Scientist: A phenylalanine on one of the target's strands stands out at this site, with a lysine and an arginine close by. The target is a catechol 2,3-dioxygenase-like lactoylglutathione lyase family enzyme from Bacillales, and the binder is a 66-residue minibinder.

Target sequence: MSHSLFNGIHYIRIPVVNLSESVSWYSECLQFTLKFNRGDLAVLSLEEGPLFVLVEADENSRGHFFKNGEPEFSVGLTTSNINRLYNYLVDQDVKVEPIQEDEGHQFFHFYDPNGNKLQVHN

Starting binder: SKHRYKKLTKKQLQIAKESIEEMIENAENEKDYREIAIFTELVEENIDDVEGFRKFVKELLEEKNQ

The two are predicted to dock like this:
Amino acid sequence: MSHSLFNGIHYIRIPVVNLSESVSWYSECLQFTLKFNRGDLAVLSLEEGPLFVLVEADENSRGHFFKNGEPEFSVGLTTSNINRLYNYLVDQDVKVEPIQEDEGHQFFHFYDPNGNKLQVHN
Amino acid sequence: SKHRYKKLTKKQLQIAKESIEEMIENAENEKDYREIAIFTELVEENIDDVEGFRKFVKELLEEKNQ
């Protein structure tokens, strides 16, 4: 057993309006691996990190929070080539915000088709 | 369960089978095998032919341990 009370974060859950459309977007556009689809939820994964669970939920549900009236991401992703990813997402008509820099690292925010705000950094 | 029909469709079951094949192929440690067990249980909760699925998983695990 590790020396902590918990061993890791097993999964996170993101609300979506239409599961079928969201599964297609995450798996085909973002190239997540689809592991399980029950029709009312789906389990996706990347090579590392927790399972990424999509859950069909009420329209006003969000996979992010608000701070001072503005959306704030709950989920951060990593990428090995942020400029290539940015250009790819633009080419796919994904809603993106401009690349920003922080102490030698770059990041940007983007949105899924449900309006969930996500961050990615290198 | 009070369900009158299969929970997973054929396509959905195929996705789950492919996932468990890959999980077993890549398994290296006790944590990985615990995750396989948890995933297997999730699938079994959503199918009619639990015994057939258990046999499928068992055969994959036996091949892995050769």

How do they meet?

Colleague: That residue is the target's Phe36, and binder helices 1 and 2 lie against the stretch around it, from Leu34 to Arg38. Every structure and binding effect I describe is computed, with none measured.

Scientist: What happens with the binder replacements Ile38→Thr/Leu42→Ala?

Colleague: Both are in helix 2, where Ile38 grazes target His10 and Leu42 rests on target Phe36. The design ranks worse than the start, which remains the current lead. The model cannot place it reliably, so lost hydrophobic surface is only a plausible explanation.

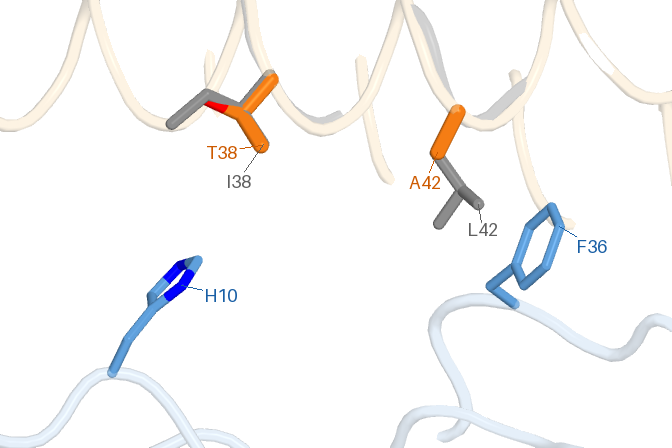
Ile38→Thr/Leu42→Ala laid onto the starting pose, with old side chains gray, new ones orange, and target His10 and Phe36 blue. Each close-up shows one of several predicted models, with close polar atoms joined by dashes; the text follows the consensus of the predictions, so the two can differ.

Scientist: And Ile38→Phe, at that same light contact with target His10?

Colleague: Computed binding goes up sharply, making this the current lead. The ring lies against His10 and the binder shifts, bringing its Gln12 and Ile15 to target Gly39 while Ile15 leaves target Leu34. A broad aromatic face probably meets histidine better than a short branched chain does.

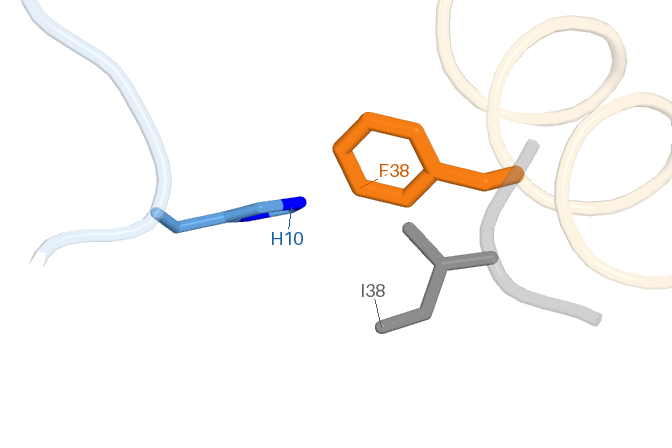
Ile38→Phe beside target His10.

Scientist: What about Ile20→Leu/Asn46→Lys?

Colleague: Ile20 in helix 1 contacts target Phe36, and Asn46 in helix 2 just brushes target Arg38. This is a better predicted binder, and both replacements carry forward. Leu20 keeps the Phe36 contact, Lys46 lies along Arg38, and binder Leu8 reaches target Asp40. Lysine's long chain may offset the repulsion between like charges, but neither replacement can be credited alone.

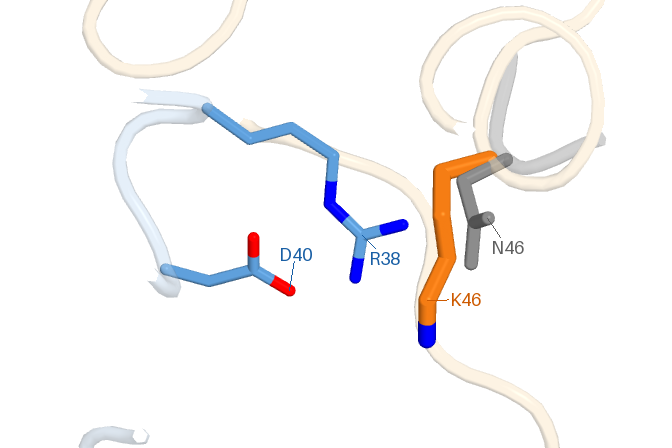
Asn46→Lys with target Arg38 and Asp40.

Scientist: How does Leu20→Met/Phe39→Val fare?

Colleague: Both old residues touch target Phe36, and Phe39, in helix 2, also meets target Val43. The design ranks better and becomes the current lead. Both new residues stay on Phe36, binder Phe38 adds target Tyr11 and Leu51, and binder Asp32 forms a salt bridge with target Lys35. Together they may let helix 2 settle more favorably.

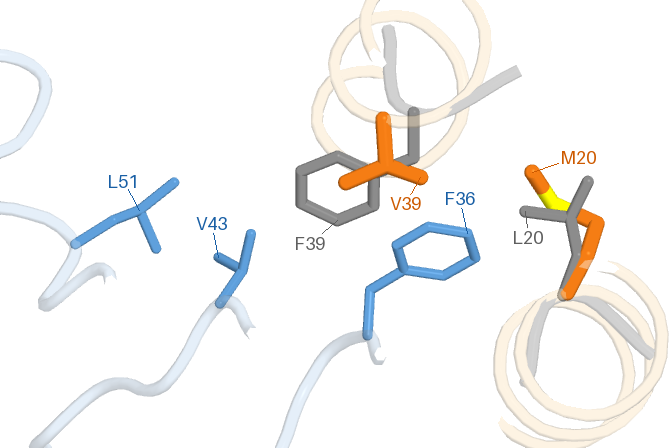
Leu20→Met/Phe39→Val with target Phe36, Val43 and Leu51.

Scientist: Val39 now sits against target Phe36. What does Val39→Trp do?

Colleague: Computed binding is about level, so valine stays. Tryptophan additionally reaches target Tyr11 and Val43, but binder Asp32 and Glu35 lose their salt bridges to target Lys35, and binder Phe38 leaves target Leu51. The gains and losses may cancel.

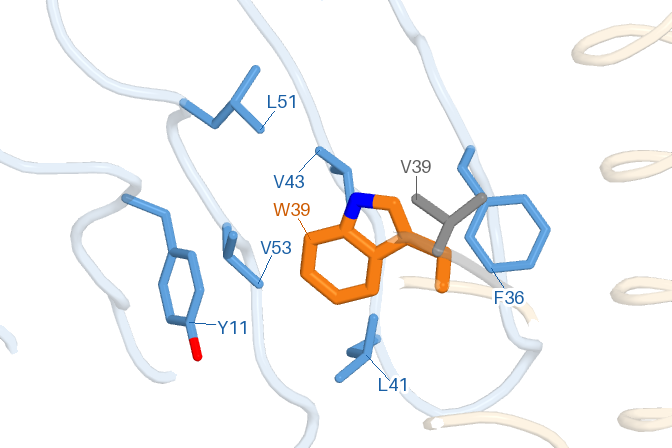
Val39→Trp with target Tyr11, Phe36, Leu41, Val43, Leu51 and Val53.

Scientist: And Asp32→Trp/Lys46→Asp?

Colleague: Along helix 2, Asp32 pairs with target Lys35 and Lys46 leans on target Arg38. By the model, this design is far less likely to bind. Neither new residue holds a lasting contact, even though aspartate's charge complements arginine. It may be too short to reach, though either replacement could be responsible.

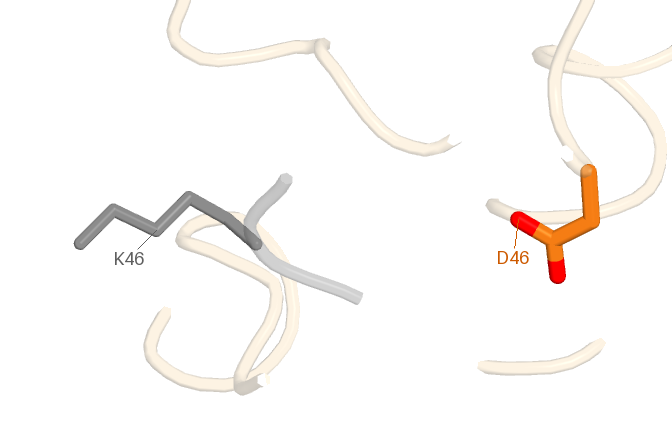
Lys46→Asp, with the old binder laid onto the new pose and no target residue near enough to draw.

Scientist: What comes of Met20→Ile/Leu42→Asp?

Colleague: Met20 touches target Phe36, while the backbone of Leu42 hydrogen-bonds to target Arg38. Computed binding goes down steeply. Ile20 still meets Phe36 and Asp42 gains a salt bridge to Arg38, but binder Phe38 loses target His10 and Tyr11, and Asp32 loses its bridge. The new ion pair apparently cannot repay what the two replacements disturb.

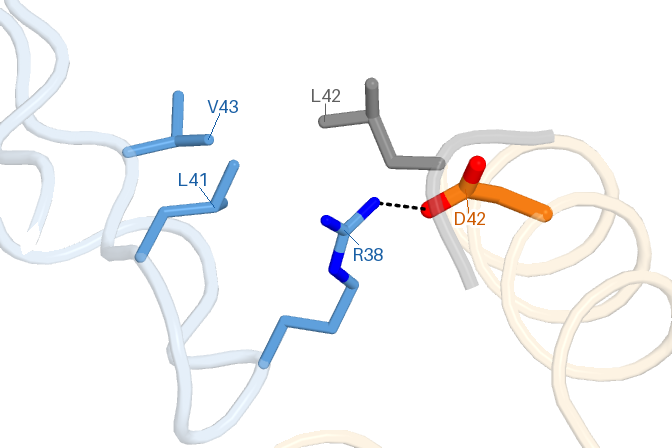
Leu42→Asp with target Arg38, Leu41 and Val43.

Scientist: What about Val43→Asp in the binder?

Colleague: That helix 2 valine nestles against target Phe36 and Arg38. The result is a far poorer predicted binder. Aspartate finds no stable partner, binder Phe38 loses target Tyr11, and binder Tyr5 now meets Phe36 and Arg38. Burying a carboxylate beside a phenyl ring is probably too costly.

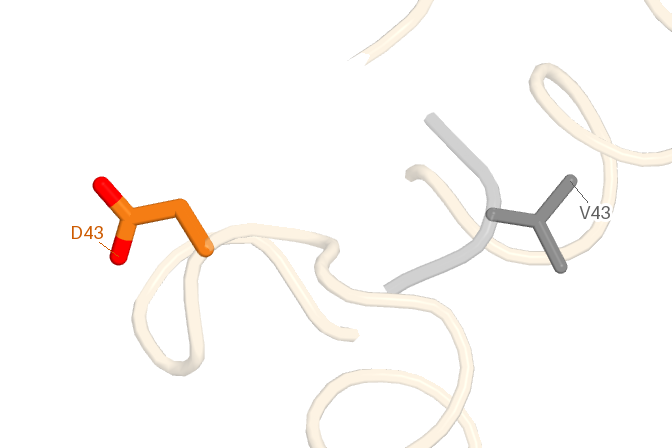
Val43→Asp, with the old binder overlaid on the new pose and no target residue within drawing range.

Scientist: How about Met23→Tyr?

Colleague: Met23, in helix 1, is another neighbor of target Phe36. This design ranks worse. Tyrosine keeps that contact and adds target Lys35, so the contacts do not explain the drop.

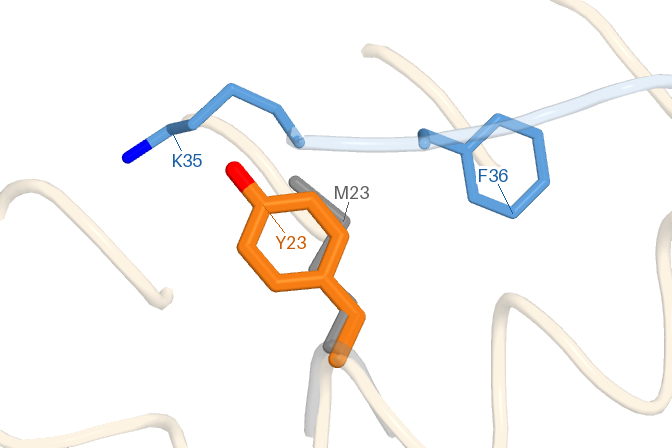
Met23→Tyr with target Lys35 and Phe36.

Scientist: And Leu8→Asp?

Colleague: Leu8 sits in a binder loop and leans on target Arg38. Computed binding goes down. Aspartate makes no lasting contact, and although binder Lys46 gains a salt bridge to target Asp40, that seems not to replace leucine's nonpolar contact with the arginine.

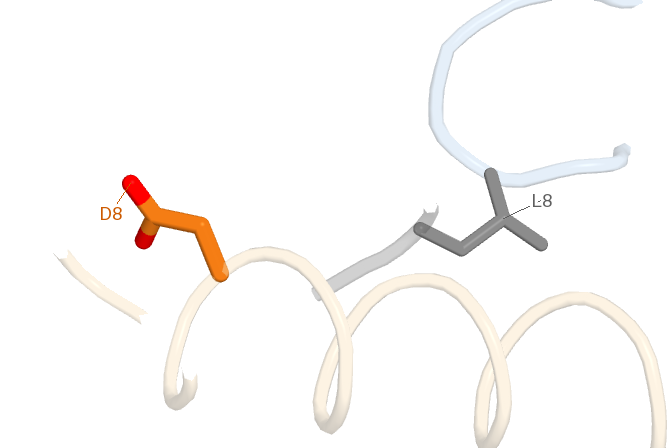
Leu8→Asp, with the old binder placed on the new pose and no target residue close enough to show.

Scientist: What does Gln12→Thr do?

Colleague: Gln12, in helix 1, lies against Gly39 in a target loop. The design is less likely to bind, by the model. Threonine touches the same glycine, leaving no clear cause in the contacts, though its branched side chain generally suits helices less well.

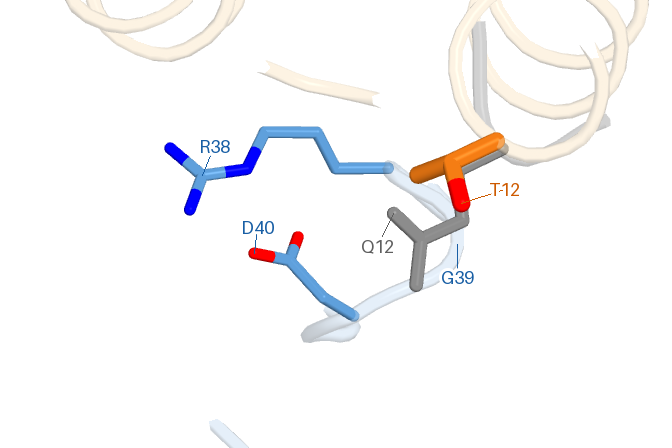
Gln12→Thr with target Arg38, Gly39 and Asp40.

Scientist: And Lys31→Glu/Val39→Ala?

Colleague: Lys31, in helix 2, has no regular target partner, and Val39 touches target Phe36. The design ranks about the same, and the current lead stands. Glu31 is also unengaged, Ala39 still reaches Phe36, and Asp32's salt bridge disappears. That suggests neither the bridge nor bulk at binder position 39 is essential.

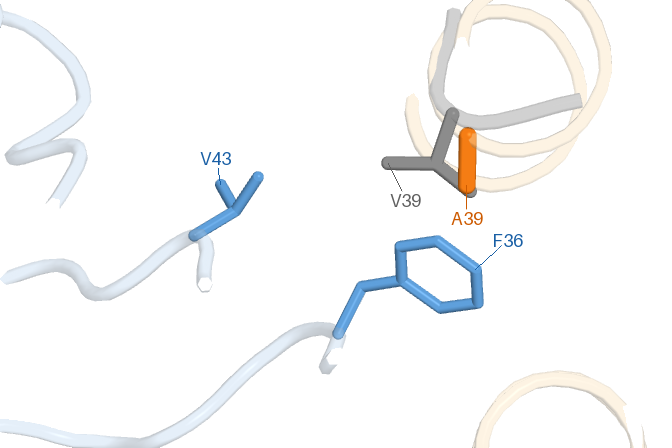
Val39→Ala with target Phe36 and Val43.

Scientist: What happens with Ser19→Asp?

Colleague: Ser19, in helix 1, fits against target Phe36 and Asn37 and hydrogen-bonds to the Asn37 backbone. This one ranks far worse. Aspartate only skims Phe36, and the binder shifts, with Leu8, Gln12 and Ile15 losing contacts while helix 2 picks up others. A larger, charged group that cannot donate serine's hydrogen bond probably fits poorly against the strand.

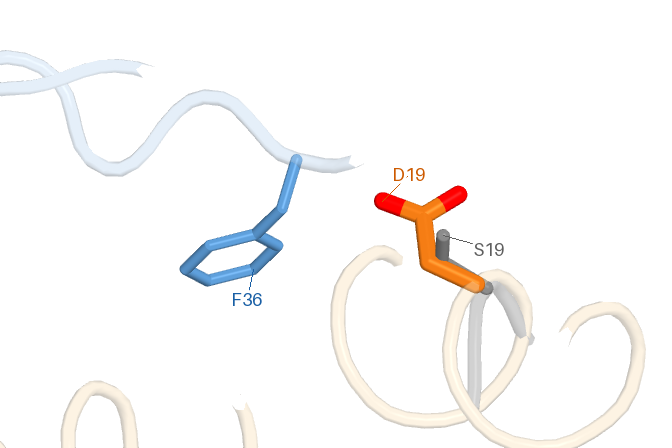
Ser19→Asp near target Phe36, with the old binder laid onto the new pose.

Scientist: How does Asp32→Ala/Phe38→Ile fare?

Colleague: Asp32 bridges to target Lys35, and Phe38 covers target His10, Tyr11 and Leu51. It is a much poorer predicted binder, with neither new residue keeping a firm contact. Losing the ring is the likelier cause, since Ile38→Phe alone has a large effect and other designs shed the bridge at little cost.

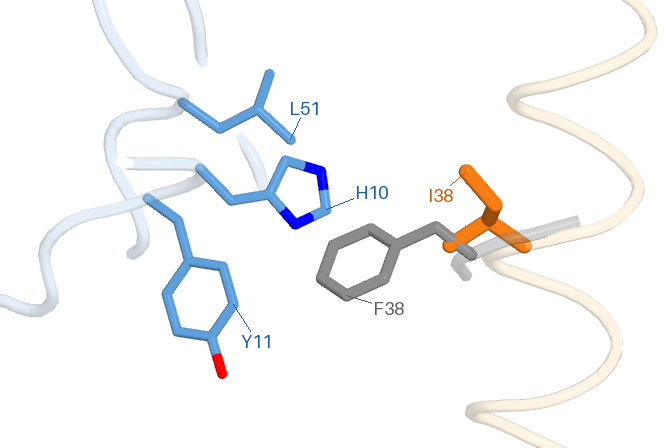
Phe38→Ile with target His10, Tyr11 and Leu51.

Scientist: What about Gln12→Lys/Val39→Ala?

Colleague: Gln12 meets target Gly39, and Val39 meets target Phe36. Computed binding hardly moves, so neither replacement is kept. Both contacts persist, and Lys12 gains a salt bridge to target Glu56 while Asp32 loses its own, possibly an even trade.

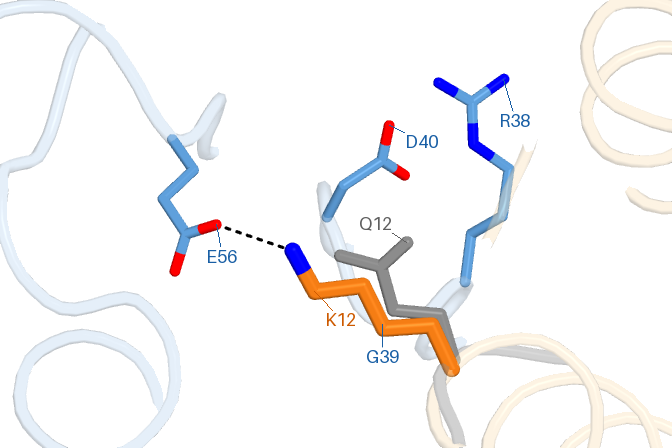
Gln12→Lys with target Arg38, Gly39, Asp40 and Glu56.

Scientist: And Leu8→Gly, where the leucine rests on target Arg38?

Colleague: That ranks worse. Glycine loses the contact, and binder Lys46 again pairs with target Asp40. Since glycine and aspartate fare alike, the missing leucine is a likelier explanation than charge.

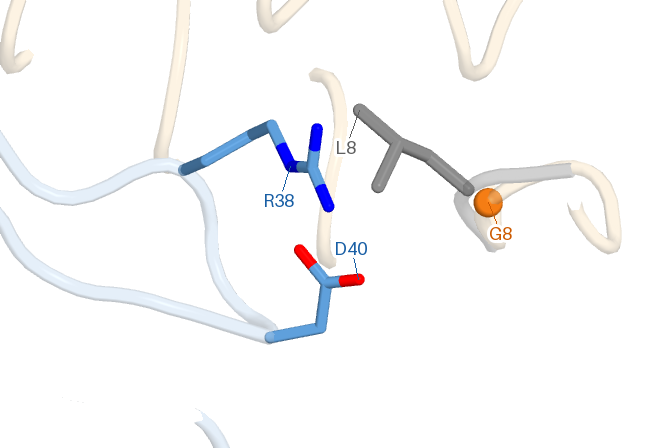
Leu8→Gly with target Arg38 and Asp40.

Scientist: What comes of Ser19→Gln/Met20→Tyr?

Colleague: Both old residues touch target Phe36, and Ser19 also hydrogen-bonds to the target's Asn37 backbone. The model makes this design much less likely to bind. The new residues preserve those interactions, but binder Leu8, Gln12 and Ile15 lose target Arg38, Gly39 and Asn37, respectively. Extra bulk at either position may prop helix 1 away.

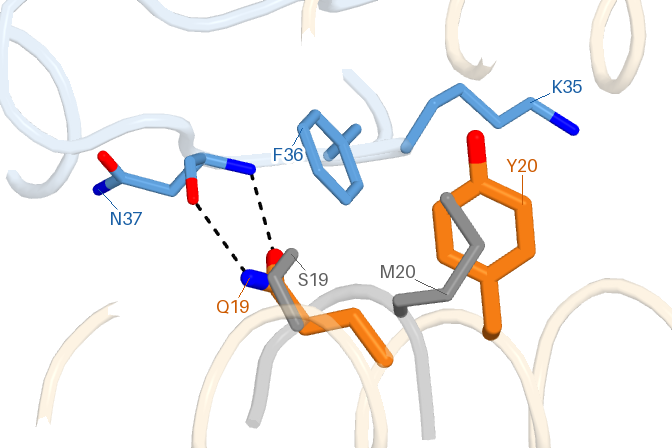
Ser19→Gln/Met20→Tyr with target Lys35, Phe36 and Asn37.

Scientist: Which design ranks best overall?

Colleague: The one carrying Ile20→Met/Ile38→Phe/Phe39→Val/Asn46→Lys relative to the start. It is a far better predicted binder than the starting design, and its interface is modelled with confidence.

Its sequence: SKHRYKKLTKKQLQIAKESMEEMIENAENEKDYREIAFVTELVEEKIDDVEGFRKFVKELLEEKNQ

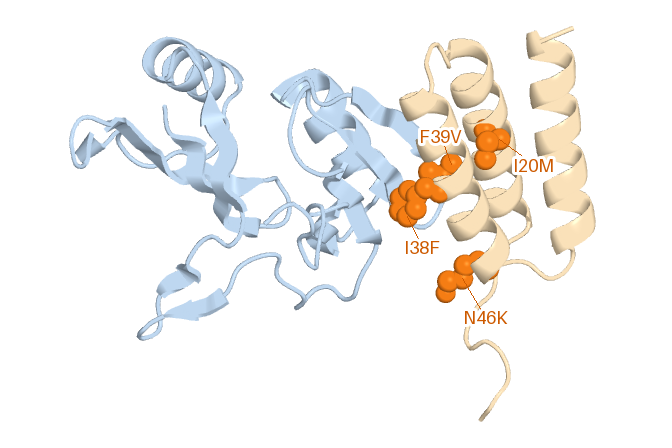
The whole final complex, with the target pale blue, the binder pale orange, and side chains that differ from the start as orange spheres.

Scientist: So what does this target want from a binder?

Colleague: The predictions most clearly favor phenylalanine at binder position 38, against target His10, Tyr11 and Leu51. They also favor a nonpolar surround for target Phe36, supplied by binder Met20, Met23, Val39 and Val43, with position 39 accepting anything as small as alanine or as large as tryptophan. A small, neutral serine suits position 19, where it bonds to the target's backbone.

Around target Arg38 and Gly39, they prefer leucine at binder position 8 and glutamine, or perhaps lysine, over threonine at 12. Binder Met20, Leu42 and Lys46 look worth keeping, though their evidence comes only from paired replacements, while Asp32's bridge to target Lys35 appears optional.

The predictions disfavor tyrosine at binder position 23, added bulk at 19 and 20 together, and aspartate at 8, 19 or 43. Although target Arg38 is positive, every design that puts aspartate in place of one of its binder partners ranks worse, so close nonpolar fit seems to matter more there than opposite charge.